Student: The target is GlpP, the glycerol-3-phosphate responsive antiterminator: MSNFIKEILERNPVIPAIKDEKGFQKALMEESEIVFILTSNLFNIKGMVEELKEKGKIVFVHADLVEGLSHSTYALEYLIKNTELDGIISTKYNLIKTAKKLNVRVIQRFFLLDSISLENSLKYARETKPDAVEILPGLMPKIIKRLSNELNLPVIAGGLITDKEDIMNALGAGASGVSTTKTQLWDV

The starting minibinder is: ESFFDELRKVFEGNPEFSPFWEDLREFVQAYREFREANRDDDDDDDDDAFDELLDKFDRYFARYE

This is the structural model for those sequences.
Amino acid sequence: MSNFIKEILERNPVIPAIKDEKGFQKALMEESEIVFILTSNLFNIKGMVEELKEKGKIVFVHADLVEGLSHSTYALEYLIKNTELDGIISTKYNLIKTAKKLNVRVIQRFFLLDSISLENSLKYARETKPDAVEILPGLMPKIIKRLSNELNLPVIAGGLITDKEDIMNALGAGASGVSTTKTQLWDV
Amino acid sequence: ESFFDELRKVFEGNPEFSPFWEDLREFVQAYREFREANRDDDDDDDDDAFDELLDKFDRYFARYE
């Protein structure tokens, strides 16, 4: 069962996650086909997306972390219609559903804090059917393996990735990709 | 389930993450209390408070992601 995100990540599984200006400038020079804009604001989001698209990137925006934008479905629709983003990332169930209705790609982001949150992530991902799931923290190989086996969706490991070994462990456990803000890890 | 305890053991000796652990413990406790109090349902007021908790997790993880 091939999908768009999984095919991209098979070529390069490390996803630059942009959290500041230095990360943004480095991401413009990277070979990665896909980037995440993790933090942004009302003033810079359109320009950031535009510059990344000019470099041929597939751009996902973390909709919950655009400062100055509410988390309403109206604000999400405005973001989608006024930027050239390819998809959104959100922890919010209703924003994922709204983005799907608006025909953009979606990554549903889950914090896995205990067994109940794990079971809920399986339930909600099956209901919303996102293009991929991102799980945090990213350093739980047994959990990655379970989600990869039980979901028919790409699993992206994010959060607290500190070195190349962490990346290899996540991929070896079955993650389709790893997102990180640590720019030194983007060249691996 | 002690995902937090296992993760804590991996990072406890890392000074980069020291301020993170106390806040994360508090967030995990708040998350569990929200879930227990609102087990089921349909309570829309809880969605707003829960959304704020998710935003706090996102900002803390963005620092270390």
């Amino acid at each position: 069962m091939s999908n768009f995100i999984k095919e991209i990540l098979e070529r390069n599984p490390v996803i630059p996650a942009i959290k500041d200006e230095k990360g943004f400038q480095k991401a413009l020079m990277e070979e990665s086909e896909i980037v995440f804009i993790l933090t942004s604001n009302l003033f810079n989001i359109k320009g950031m997306v535009e510059e990344l698209k000019e470099k041929g990137k597939i751009v996902f925006v973390h909709a919950d972390l655009v400062e100055g934008l509410s988390h309403s479905t109206y604000a999400l629709e405005y973001l989608i219609k006024n930027t050239e983003l390819d998809g959104i990332i959100s922890t919010k169930y209703n924003l994922i559903k709204t983005a799907k209705k608006l025909n953009v790609r979606v990554i549903q982001r889950f914090f896995l804090l205990d067994s109940i949150s794990l079971e809920n992530s399986l339930k909600y991902a099956r209901e919303t059917k996102p293009d991929a799931v991102e799980i945090l923290p990213g350093l739980m190989p047994k959990i990655i393996k379970r989600l990869s086996n039980e979901l028919n969706l790409p699993v992206i490991a994010g959060g607290l990735i500190t070195d190349k070994e962490d990346i290899m462990n996540a991929l070896g456990a079955g993650a389709s990709g790893v997102s990180t803000t640590k720019t030194q890890l983007w060249d691996v | 389930e002690s995902f937090f305890d296992e993760l804590r053991k991996v990072f406890e000796g890392n000074p980069e993450f020291s301020p993170f652990w106390e806040d994360l413990r508090e967030f995990v406790q708040a998350y569990r209390e929200f879930r227990e109090a609102n087990r089921d349902d349909d309570d829309d007021d809880d969605d707003d408070a829960f959304d704020e908790l998710l935003d706090k997790f996102d900002r803390y993880f963005a620092r270390y992601e």

Tutor: All structures and binding changes here come from computational prediction, not from experiment.

Student: What does D58R+E65N do? Both binder acids form salt bridges with target R109, and D58 also hydrogen-bonds to target H62.

Tutor: It is predicted to diminish binding, and the starting design stays the template. The binder cannot be placed reliably, so its new contacts are unknown. Removing both acids and bringing a positive charge near R109 may be responsible.

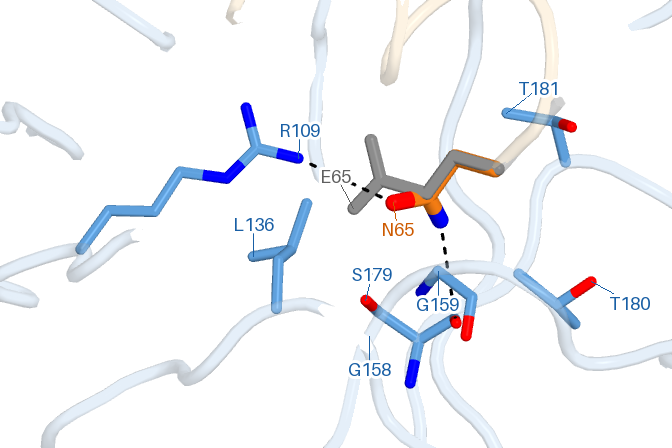
E65N near target R109, G159 and T181, with the old side chain gray, the new one orange and target residues blue. In every panel, a dashed line is a polar contact in that particular model; some don't hold up in repeat predictions, and the text doesn't count them.

Student: And F57L+D58N+R59L? In the binder's third helix, F57 touches target F111 and L113, while R59 pairs with target E67.

Tutor: Predicted binding is essentially unchanged. L57 keeps F111, L59 rests against target L65, and N58 hydrogen-bonds to target H62, D64 and R109. Those bonds may offset the lost salt bridges.

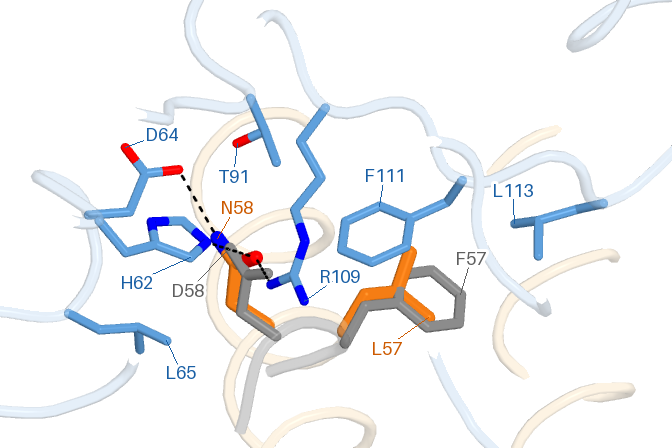
D58N and F57L with target H62, D64, R109 and F111.

Student: What about D44E, at a binder loop position with no lasting target contact?

Tutor: It is computed to be neutral. The longer acid finds no stable partner either.

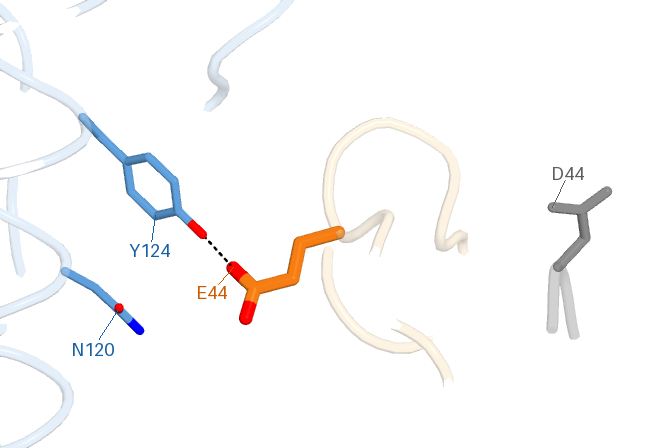
D44E near target N120 and Y124, with the old binder overlaid on the new pose.

Student: How does Y31V+F61W fare? Binder Y31, in the second helix, touches target L113 and S117, while F61 sits among target F111, L136, P137 and L160.

Tutor: The prediction hardly moves. W61 keeps those neighbors and adds target G159, while V31 only grazes L113. The hydrophobic site apparently accommodates a larger ring.

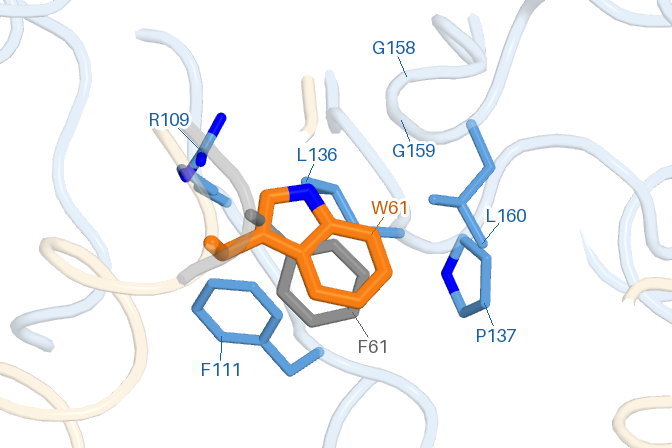
F61W among target F111, L136, P137, G159 and L160.

Student: What of L7F+F11V in the binder's first helix? L7 touches target P137, and F11 touches target L160.

Tutor: No real change in binding is predicted. V11 loses contact, but F7 spans target P137, M140 and L160, perhaps making up for it.

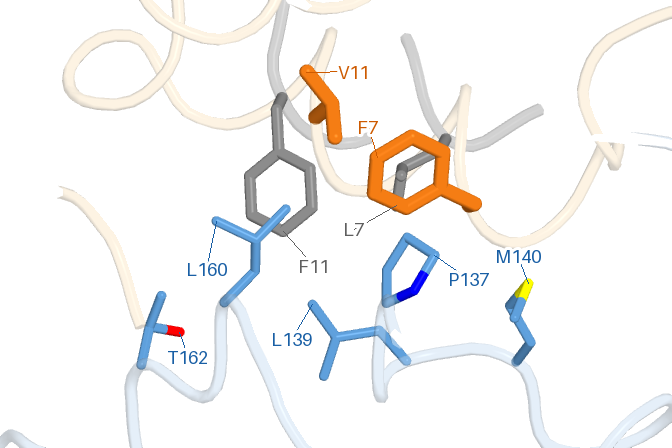
L7F and F11V near target P137, M140 and L160.

Student: And R35S+R59K? Binder R35 forms a salt bridge with target D114 and touches I116; R59 pairs with target E67.

Tutor: This variant is computed to be level with the template. Both bridges disappear and only glancing contacts remain, suggesting that neither is essential here.

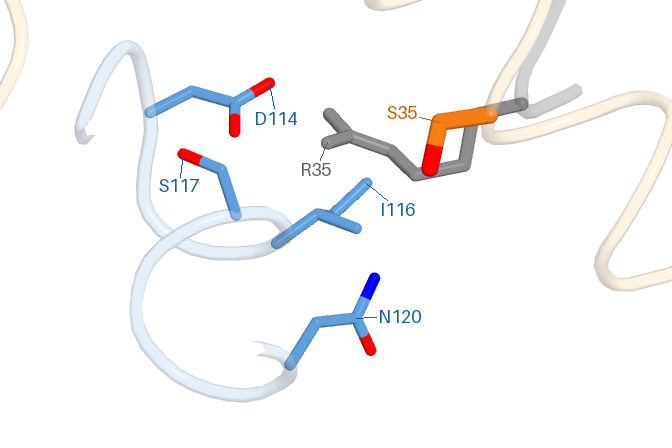
R35S near target D114, I116 and N120.

Student: What if the mutations are F11H+R59K, replacing the ring against target L160 and the partner of target E67?

Tutor: Predicted binding stays about the same, so the starting design is still the template. H11 touches L160 and hydrogen-bonds to its backbone, so a polar ring seems acceptable. K59 just brushes target L65.

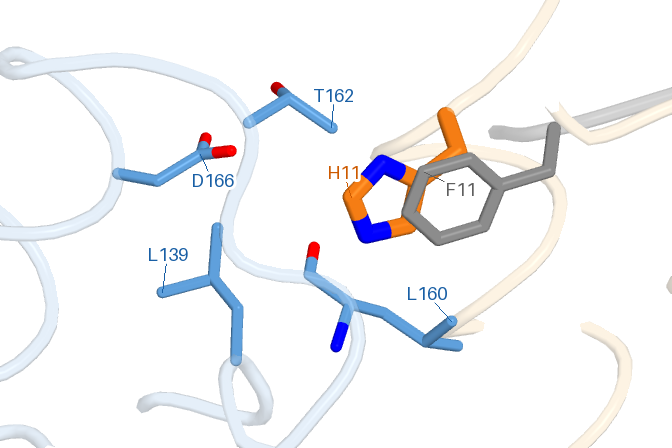
F11H beside target L160 and T162.

Student: How about D44E+D51Q+A62L+E65D? Binder D44 lacks a partner, D51 touches target K92, A62 touches target L38, and E65 pairs with target R109.

Tutor: Together they are predicted to boost binding, making this the template. E44 grazes target Y124, Q51 keeps K92, and L62 covers target L38 and T39. D65 gives up R109 but hydrogen-bonds to target K19 and the L160 backbone. Fuller packing and a reseated terminus may help, though no single mutation can be credited.

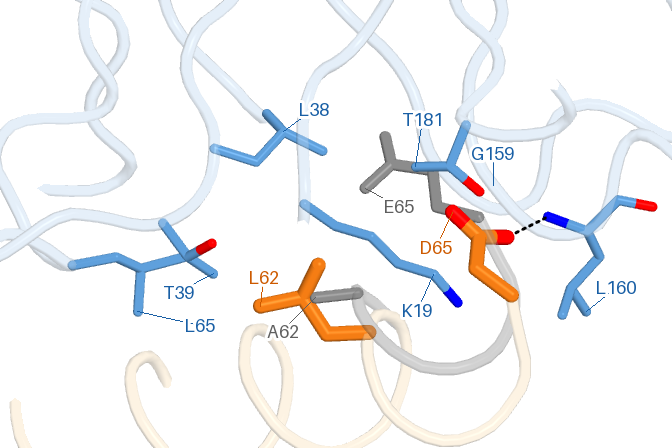
E65D and A62L with target K19, L38, T39 and L160.

Student: What happens with D45Q+F57L? Binder loop residue D45 touches target Y93, and F57 lies against target F111 and L113.

Tutor: The pair is computed to be favorable and is carried forward. L57 retains both neighbors, Q45 contacts target Y93 and Y124, and binder E44 now hydrogen-bonds to Y124. A neutral amide may settle this acidic loop against the tyrosines.

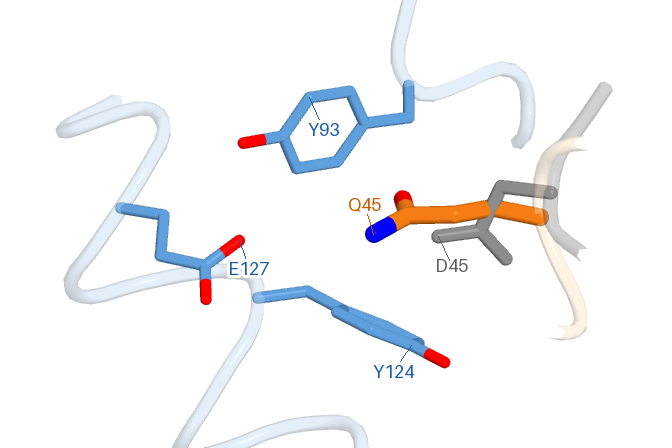
D45Q near target Y93 and Y124.

Student: And D42N+F61Q? Binder D42 has no firm contact, while F61 fills the site around target F111, L136, P137 and L160.

Tutor: That is computed to be unfavorable. Q61 hydrogen-bonds to target R109 but keeps only L136 of its old neighbors. N42 skims target N120 and Y124, and binder E44 loses Y124. Lost hydrophobic packing is the likely cost, although the loop change may contribute.

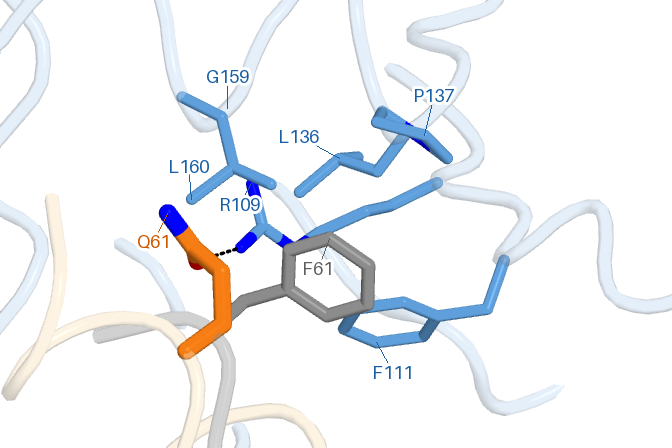
F61Q among target R109, F111, L136 and L160.

Student: What does L24F do? Binder L24, in the second helix, only brushes target L113.

Tutor: This mutation alone is predicted to boost binding, and it joins the template. F24 rests properly against L113, so the larger ring probably fills a gap beside that hydrophobic side chain.

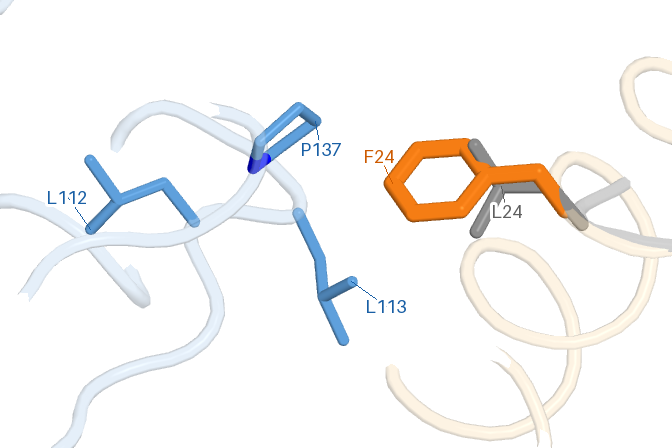
L24F beside target L112, L113 and P137.

Student: What about F3L+R35Q? Binder F3 nestles against target L112 through S115, L118, M140 and I143, and R35 pairs with target D114.

Tutor: Binding is predicted to diminish. L3 keeps only D114, M140 and I143, while Q35 touches target I116 without the salt bridge. Since that bridge was dispensable earlier, a poorly filled pocket is a plausible cause, but the effects aren't separated.

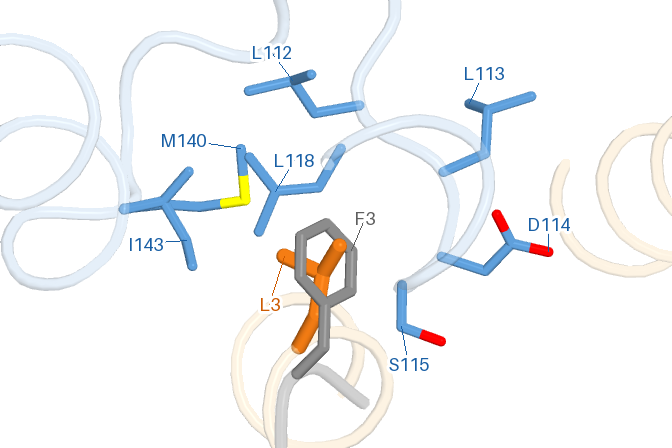
F3L near target L112, D114, L118, M140 and I143.

Student: And E6W+Q45Y? Binder E6 touches target M140 and K142; Q45 touches target Y93 and hydrogen-bonds to Y124.

Tutor: The computed effect is unfavorable. W6 contacts M140 and target I143, and binder F3 loses target L118. Y45 keeps both tyrosines but not the hydrogen bond. The added bulk may disturb the existing fit.

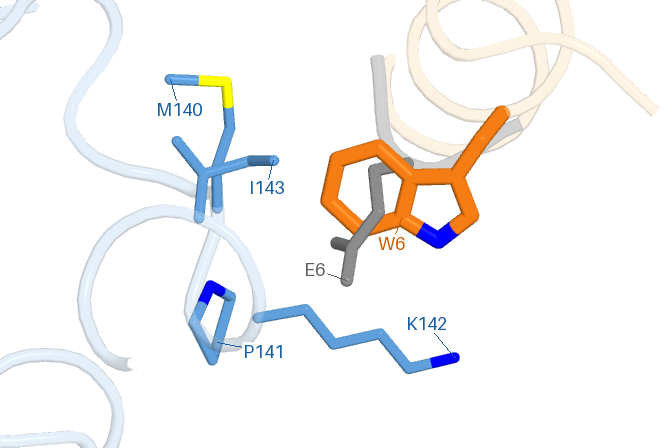
E6W near target M140, K142 and I143.

Student: How does F3T+D58N+R59L compare? It replaces the binder's ring beside target L112 and the partners of target R109 and E67.

Tutor: It is computed to be neutral, so the template stands. T3 touches only target K142 and I143, but binder F4 takes up contact with target L112, L113 and D114. That substitute ring may explain why this variant copes without F3, unlike the one with L3. N58 repeats its hydrogen bonds, and L59 grazes target L65.

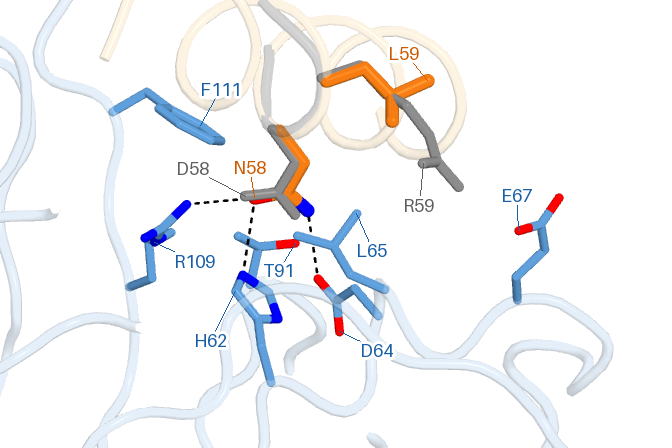
D58N and R59L with target H62, D64, L65, E67 and R109.

Student: What of R59L+Y60F? Binder R59 pairs with target E67, and Y60 has no consistent target contact.

Tutor: These mutations are predicted to boost binding and enter the template. L59 just brushes target L65, and F60 stays off the target, so their own contacts don't explain the gain. Elsewhere, binder L7 reaches target L113 and binder E16 pairs with target K182, while binder R35 loses its salt bridge.

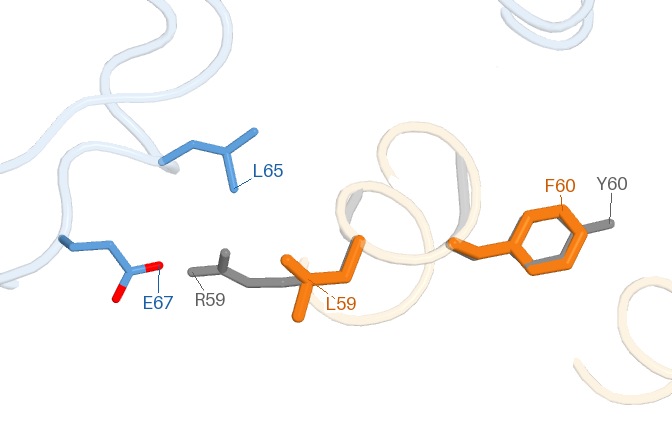
R59L and Y60F, with target L65 and E67.

Student: And E6Q+F20A+Q29E? Binder E6 touches target M140 and K142, while F20 and Q29 make no lasting contact.

Tutor: The combination is computed to be favorable and becomes the template. Q6 lies against target I143, A20 and E29 remain off the target, and binder R35 regains target D114. A subtle shift in the helices is possible, but the cause is unclear.

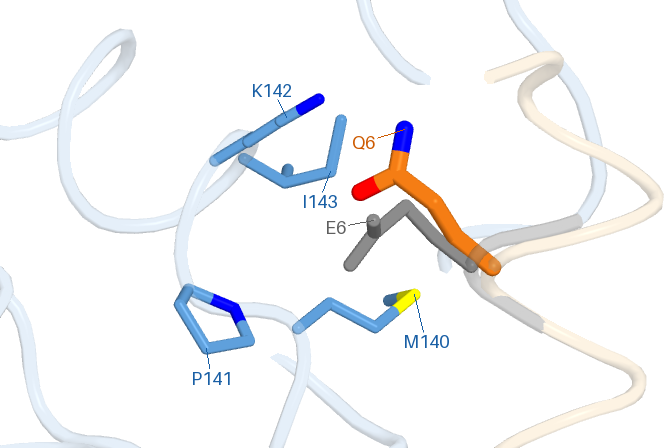
E6Q near target M140, K142 and I143.

Student: What does R32E+D58N do? Binder R32 now lacks a steady partner, and D58 still engages target H62 and R109.

Tutor: Predicted binding holds level, and the template is unchanged. E32 puts a negative charge near target D114, while N58 hydrogen-bonds to H62, R109 and target D64. Repulsion gained near D114 might balance repulsion relieved near D64, or both may matter little.

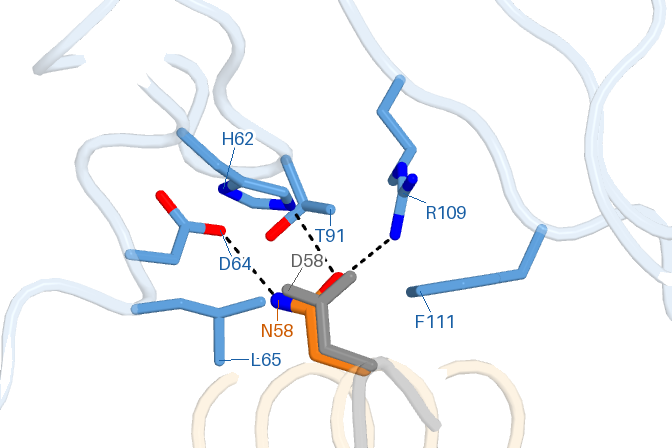
D58N among target H62, D64, R109 and F111.

Student: How about F3Y+F27Q+V28L+R35K? Binder F3 occupies the pocket by target L112 and L118, F27 grazes target L113, V28 rests against it, and R35 pairs with target D114.

Tutor: This is predicted to diminish binding sharply. Y3 hydrogen-bonds to the backbone of L112 and L113 but loses target S115 and L118. L28 keeps L113, while Q27 and K35 make no stable contact. A hydroxyl in the pocket and a less hydrophobic second helix could both hurt, but neither is isolated.

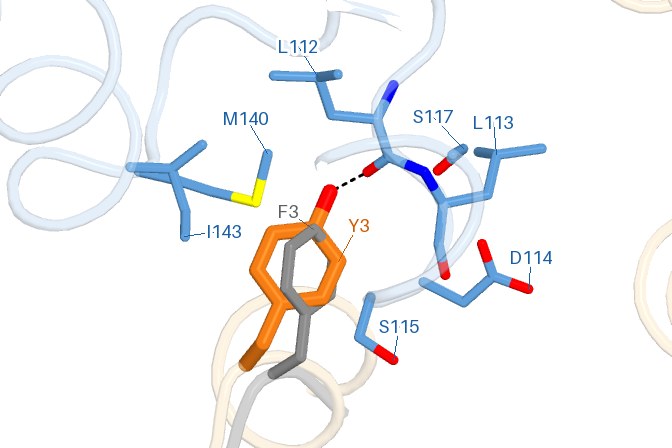
F3Y beside target L112, L113, D114 and I143.

Student: Which design is best overall?

Tutor: The template reached with E6Q+F20A+Q29E, which also carries L24F, D44E, D45Q, D51Q, F57L, R59L, Y60F, A62L and E65D. It is predicted to bind far better than the start, with a confidently modelled interface. Its sequence is: ESFFDQLRKVFEGNPEFSPAWEDFREFVEAYREFREANRDDDDEQDDDAFQELLDKLDLFFLRYD

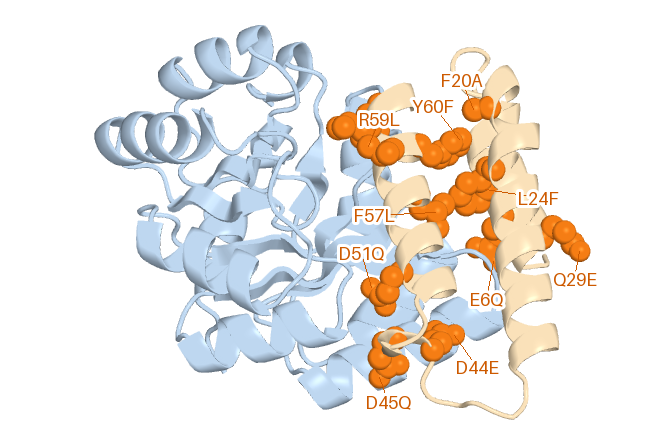
The final complex, with the target pale blue, the binder pale orange and side chains that differ from the start as orange spheres.

Student: So what does this target want from a binder?

Tutor: The predictions favor broad hydrophobic coverage. Binder position 61 suits a large aromatic against target F111, L136, P137 and L160. Target L113 is surrounded by binder F3, L7, F24, V28, Y31 and L57, with phenylalanine at 24 the clearest single gain. Position 3 suits phenylalanine, unless a neighboring ring steps in, and the favored design has leucine at 62 over target L38 and T39.

Polar contacts complete the fit. Binder position 58 takes aspartate or asparagine facing target H62 and R109, E44 and Q45 meet target Y124, and D65 hydrogen-bonds to target K19 and L160. The salt bridges from binder positions 35 and 59 appear optional.

The predictions argue against losing both acids near target R109 while adding arginine there, a polar residue at binder position 61, and bulky rings at 6 and 45 together. They also disfavor leucine or tyrosine at 3 alongside changes to the second helix. Each warning comes from combined mutations, so the blame for any one remains an inference.